# A minibinder against a PadR domain, substitution by substitution

The starting design is a 94-residue minibinder that lays a four-stranded sheet against its target, a bacterial transcription regulator PadR N-terminal domain-containing protein.

Target sequence: MNNDDLISSLVQELRRGTLIMVVLSQLKNEEYGYSLINKLKENGITIESNTLYPLLRRLENQGLLKSEWKTNEEKPRKYYLITKDGLKVLEKSKEHWREYSNAINKILEK

Starting binder: MKFKVSISQEGKANSPIVEEEMEKLKEYILNNDLNLEEAKKKAEEAAKRILERAKELPYLEIEVLEKGNKLFLSIIYSDKKGKSASQSIKMKLQ

The target presents helices beside a two-stranded hairpin. Binder Y59 rests against Y53, P54 and R57 on a target helix, while binder L65, F72, S74 and I76 cover the hairpin around W69 and P76. Salt bridges link binder E10 to target K75 and R77, binder E61 to target K78, and binder K70 to target E73.

All structures and outcomes here are a model's predictions, unverified by measurement. Each round is compared with the reference, the best design up to that point.

## Facing the target's helices and W69

Round 1 makes Y59->E, and as a result predicted affinity is lost. In the reference, this tyrosine on binder strand 2 lies against target Y53, P54 and R57. The model cannot place the variant reliably, so there are no new contacts to read. Glutamate might seem a natural partner for arginine, but it probably cannot replace a broad ring against these three residues. Tyrosine stays.

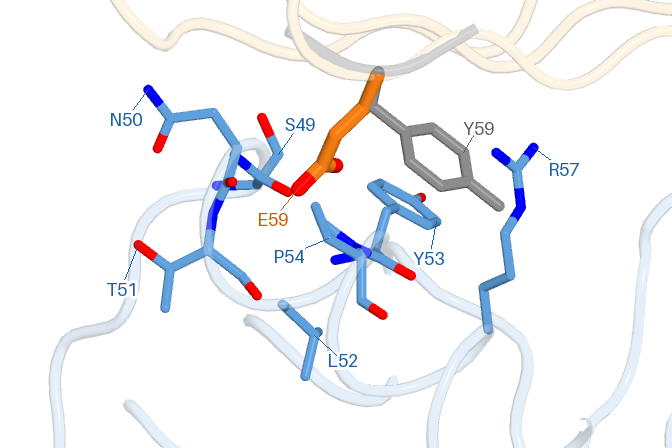
Y59->E laid onto the earlier pose, with the old side chain gray, the new one orange, and target residues including Y53, P54 and R57 blue. In every panel, a dashed line is a polar contact in that particular model; some don't hold up in repeat predictions, and the text doesn't count them.

Round 2 computes S84->G against the reference, and the outcome is positive for binding. Both residues make a backbone hydrogen bond from binder strand 4 to target S49, while binder S78 loses its own bond to that serine. These contacts do not explain the gain, though removing a side chain may let the strand settle more comfortably. S84->G is carried forward.

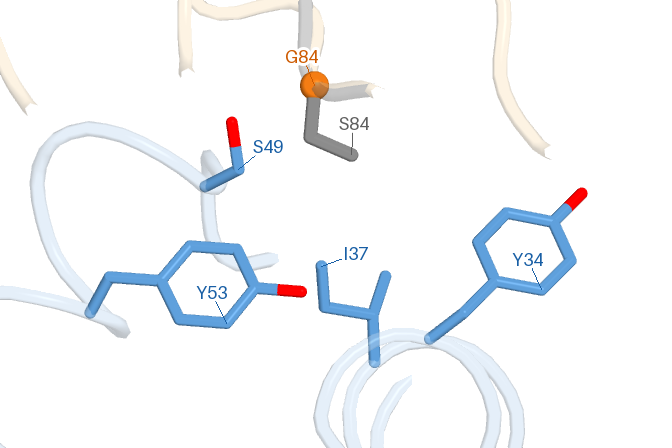
S84->G with target Y34, I37, S49 and Y53.

In round 3, variant S74->A has higher predicted affinity than the reference. The serine on binder strand 3 touches target W69, whereas alanine meets both W69 and P76. Elsewhere, binder K90 slips away from target E74. A hydroxyl is costly to bury without a partner, so a plain methyl group plausibly suits these rings better. The alanine joins the reference.

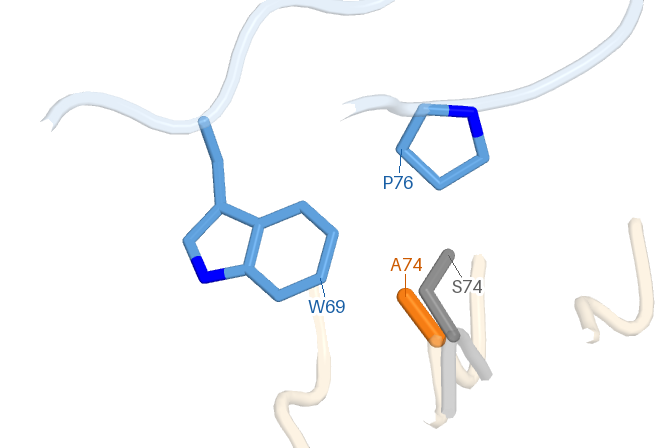
S74->A with target W69 and P76.

## Along the target's hairpin

For K67->T, in round 4, the model expects binding to hold. Lysine and threonine alike only graze target T71 from binder strand 2, so there seems to be little to lose. A hydrogen bond appears between binder Y59 and target R57 without shifting the outcome, and K67 remains.

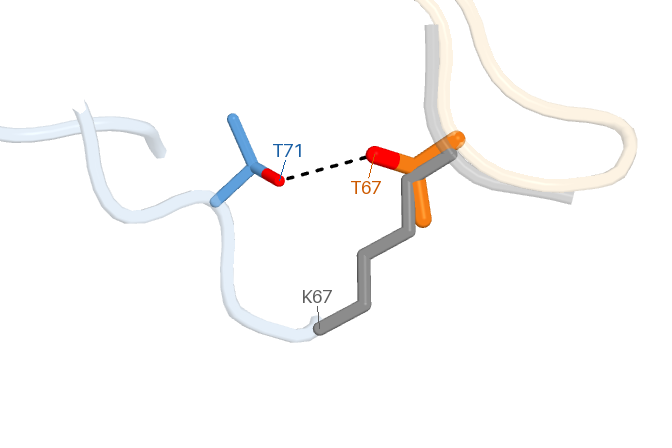
K67->T beside target T71.

Round 5 tries L65->V + I76->V. With this pair included, the binder is predicted to underperform the reference by a wide margin. Binder L65 covers target W69 and P76, but V65 merely brushes T71. Binder I76 reaches target Y53, W69 and K78, while V76 keeps only Y53. New polar contacts to target S49 and E74 do not compensate. Both shorter side chains withdraw from W69, a likely cause, though their shares cannot be separated. Neither is kept.

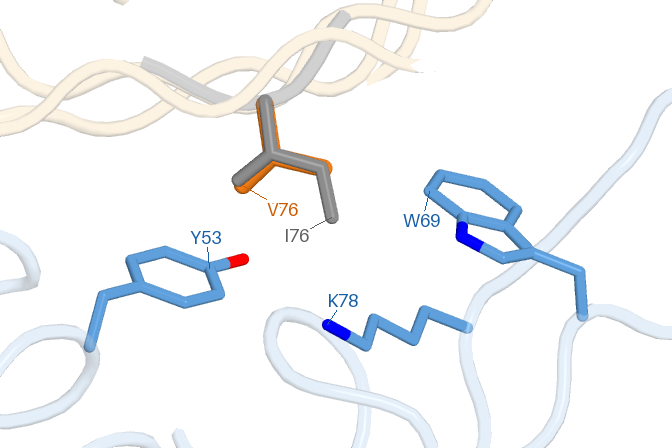
I76->V with target Y53, W69 and K78.

Round 6 brings F72->Y, and as I read the prediction, it is a non-event for binding. The ring on binder strand 3 stays against target T71 and P76 but leaves K75. Binder K70 and K90 lose their bonds to target E73, while K90 gains a salt bridge to target E74. These exchanges may roughly cancel, and the reference keeps phenylalanine.

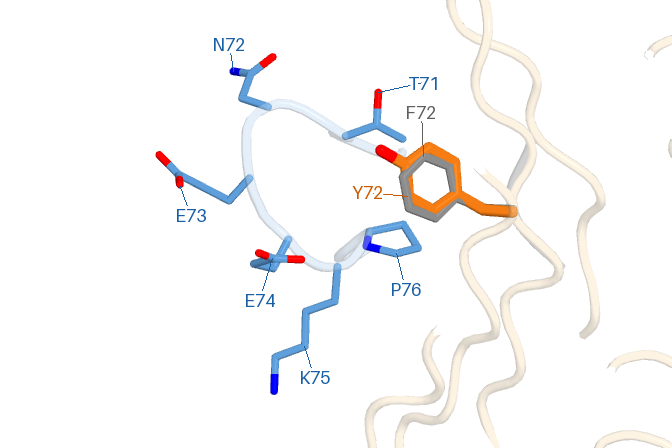
F72->Y alongside the target stretch from T71 to P76.

## The rim of the interface

Round 7 makes G82->A + S88->Q, and a great deal of predicted affinity is lost. On binder strand 4, G82 shares a backbone hydrogen bond with target S49, and S88 sits against target P76. Neither replacement holds a lasting contact. Bonds to target R57 and E73 also disappear, although binder S8 picks up P76. Such scattered changes suggest that added bulk shifts the whole binder, but neither substitution can be blamed alone. Both are dropped.

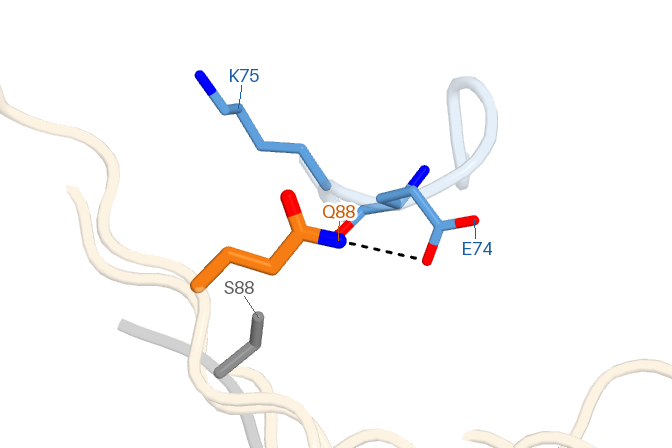
S88->Q near target E74 and K75, with the old binder laid onto the new pose.

Computed against the reference, K12->E in round 8 comes out flat for binding. This binder loop position has no persistent contact with the target in either form, which probably explains why reversing its charge matters so little. Elsewhere, binder Y59 gains a hydrogen bond to target R57, and binder K90 meets target E74. K12 stays.

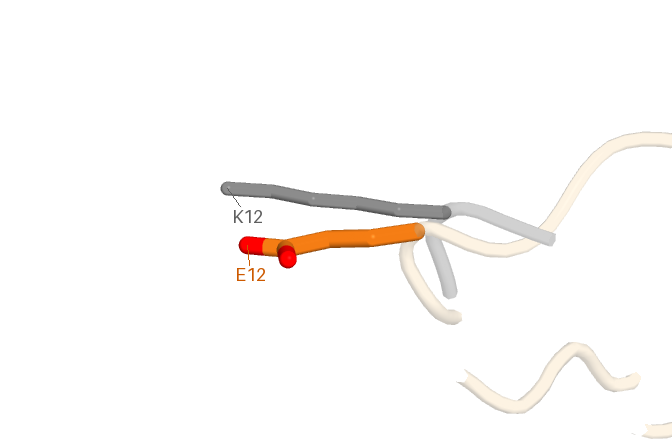
K12->E, with no target residue close enough to draw.

In round 9, variant E63->Q has predicted affinity similar to the reference. Either side chain leans on target W69 from binder strand 2, and the bond from binder Y59 to target R57 appears again. Glutamate and glutamine are nearly the same shape, so this contact seems indifferent to charge. E63 is retained.

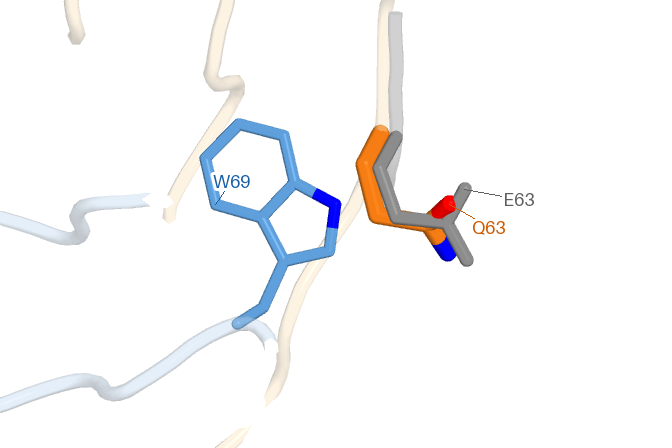
E63->Q beside target W69.

## Between the Y53 helix and the hairpin

For S78->Q, in round 10, the model expects binding to fall. Serine on binder strand 3 nestles against target S49 and N50, but glutamine retains only N50. Contacts gained elsewhere, including a salt bridge from binder E61 to target R57, do not make up the difference. A long polar side chain may fit poorly so near the helix, and the substitution is set aside.

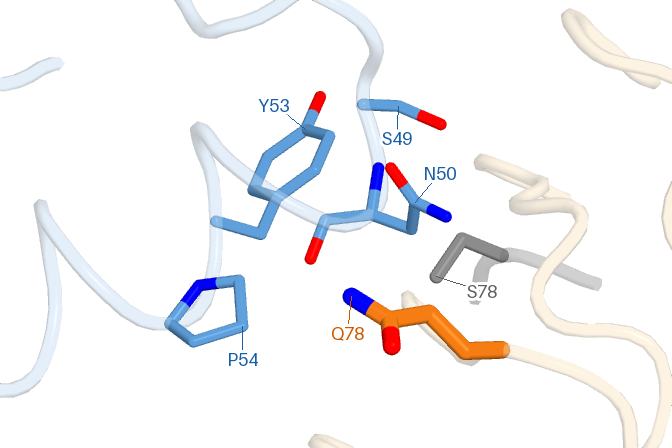
S78->Q with target S49, N50, Y53 and P54.

Round 11 tries E61->D + S78->V. With both included, the binder is expected to outbind the reference. The shorter aspartate on binder strand 2 preserves the salt bridge to target K78, and valine preserves contact with target S49 and N50. Farther away, binder K67 gains a hydrogen bond to the backbone of target T71, and binder K70 settles against target E73. Compact valine may fit where glutamine does not, but the gain belongs to the pair. Both enter the reference.

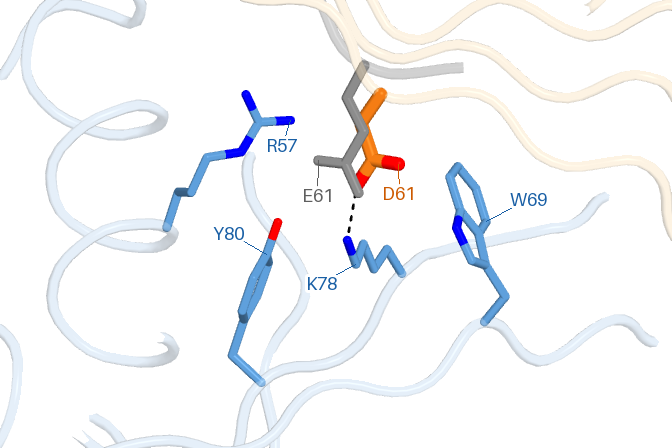
E61->D with target R57, W69, K78 and Y80.

Round 12 brings Y59->L + F72->I, which I read as a large predicted loss for binding. Binder L59 still meets target Y53, P54 and R57, while binder I72 keeps target T71 and P76 but lets go of E74 and K75. Some hydrogen bonds form elsewhere, yet binder L60, E63 and L65 lose contacts with target R57, W69 and P76, respectively. Flat rings may seat the sheet better than branched side chains, though this round cannot say which ring matters more. Both aromatics remain.

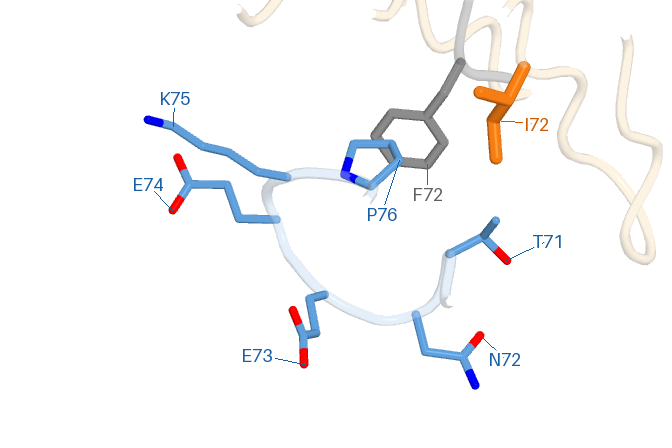
F72->I alongside target residues T71 through P76.

## Around the hairpin and Y34

Round 13 makes S8->W, and predicted affinity is neither gained nor lost. Serine on binder strand 1 hardly reaches target K75, whereas tryptophan lies against K75 and R77. More contact need not mean tighter binding, perhaps because restraining these flexible, charged side chains costs about as much as it returns. S8 stays.

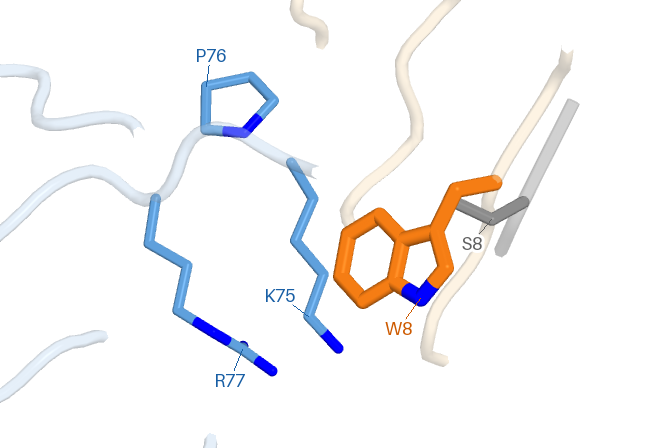
S8->W with target K75, P76 and R77.

Round 14 computes K90->E against the reference, with a flat outcome for binding. Lysine on binder strand 4 bonds to the backbone of target E73 and pairs with the charge of E74. Glutamate only skims E74, and binder K70 loses its salt bridge to E73 too. The contacts alone would suggest a loss, but charge pairs open to water often contribute little. The reference keeps K90.

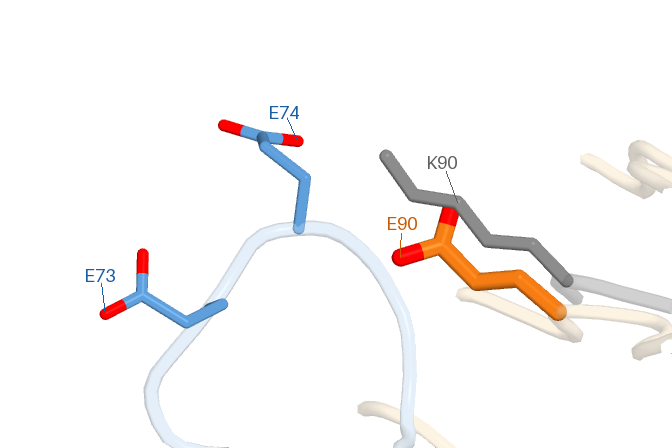
K90->E beside target E73 and E74.

In round 15, variant S86->E has higher modelled affinity than the reference. Serine on binder strand 4 simply touches target Y34. Glutamate lies against target Y34 and Y53, hydrogen-bonds to Y53 and to the backbone of G33 and Y34, and forms a salt bridge with R77. G33 and Y34 begin a helix, where free backbone NH groups typically welcome a negative charge, so the site appears well suited to a carboxylate. S86->E is carried forward.

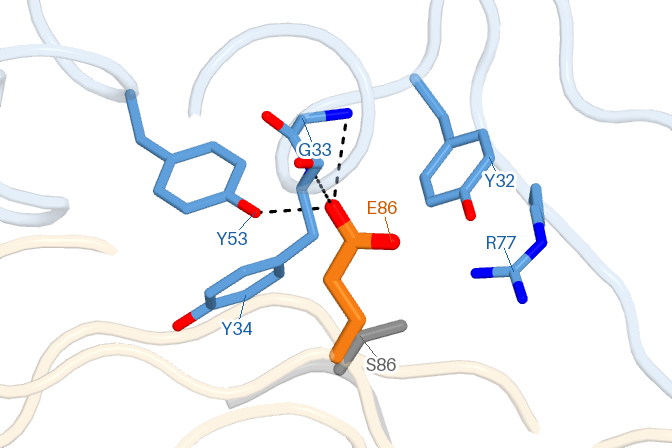
S86->E with target Y32, G33, Y34, Y53 and R77.

For E86->I, in round 16, the model expects binding to fall. Isoleucine still touches target Y34, but its side chain can make neither the hydrogen bonds nor the salt bridge. Binder A85 gains a backbone bond to Y34, while binder K67 loses its bond to target T71. Together with the serine result, this suggests that the site rewards glutamate's reach and polar chemistry over mere bulk. E86 stays.

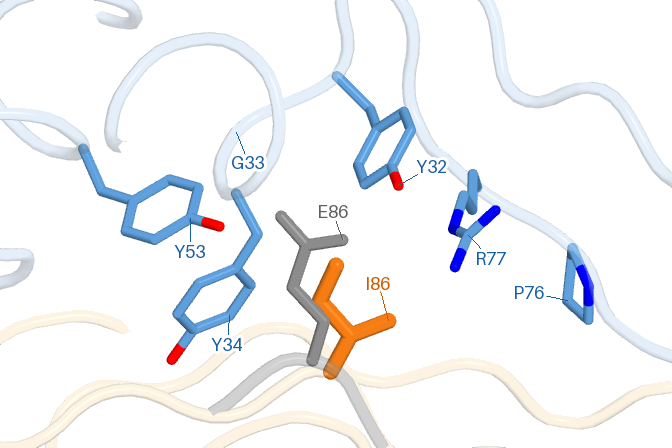
E86->I with target G33, Y34, Y53, P76 and R77.

Round 17 tries L65->T, and with it the binder is predicted to track the reference closely. On binder strand 2, leucine's contacts with target W69 and P76 give way to a hydrogen bond with T71. Binder K67 also meets target N72, and binder E86 loses its salt bridge to target R77. The new bond may offset the lost packing, something valine cannot offer. Alternatively, position 65 may be tolerant, with I76->V behind much of the loss in round 5. Leucine remains.

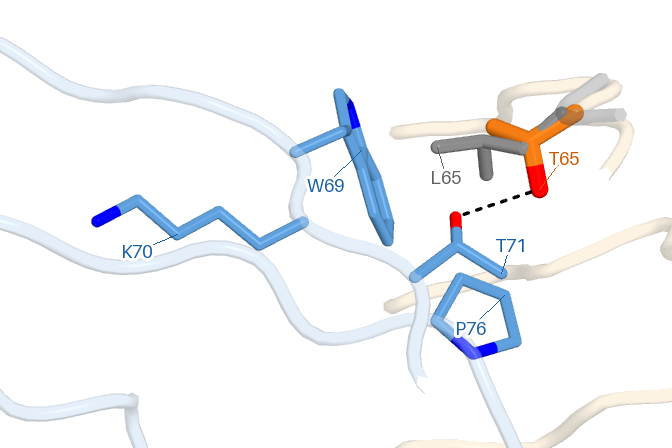
L65->T with target W69, K70, T71 and P76.

## The whole interface

The best design is the reference set in round 15, carrying E61->D + S74->A + S78->V + S84->G + S86->E. It is predicted to bind far better than the start, and the model is confident in its interface.

Final binder: MKFKVSISQEGKANSPIVEEEMEKLKEYILNNDLNLEEAKKKAEEAAKRILERAKELPYLDIEVLEKGNKLFLAIIYVDKKGKGAEQSIKMKLQ

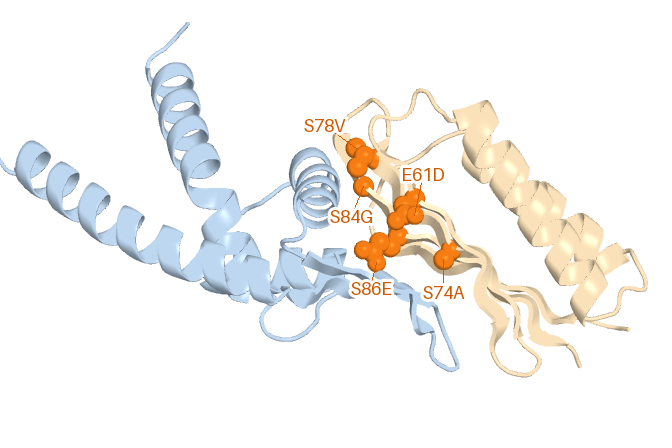
The final complex, with the target pale blue, the binder pale orange, and side chains that differ from the start as orange spheres.

The predictions favor a close-fitting, largely nonpolar sheet over target Y53, W69 and P76. On the binder, that means alanine at 74 and isoleucine at 76, flanked by tyrosine at 59 and phenylalanine or tyrosine at 72. The case for I76 and for a ring at 72 rests on paired substitutions, and position 65 accepts leucine or threonine. Toward the target's helices, the model prefers glycine at binder position 84 and glutamate at 86, the latter engaging target G33, Y34, Y53 and R77. Binder D61 and V78 are favored together, facing target K78 and the S49 and N50 patch, respectively.

The changes to avoid, by these predictions, are glutamate at binder position 59, glutamine at 78 and isoleucine at 86. The largest losses come from shortening 65 and 76 together, enlarging 82 and 88 together, or removing both rings at 59 and 72. The substitutions tried at 8, 12, 63, 67 and 90 leave expected binding about the same, so those positions appear to offer the most freedom.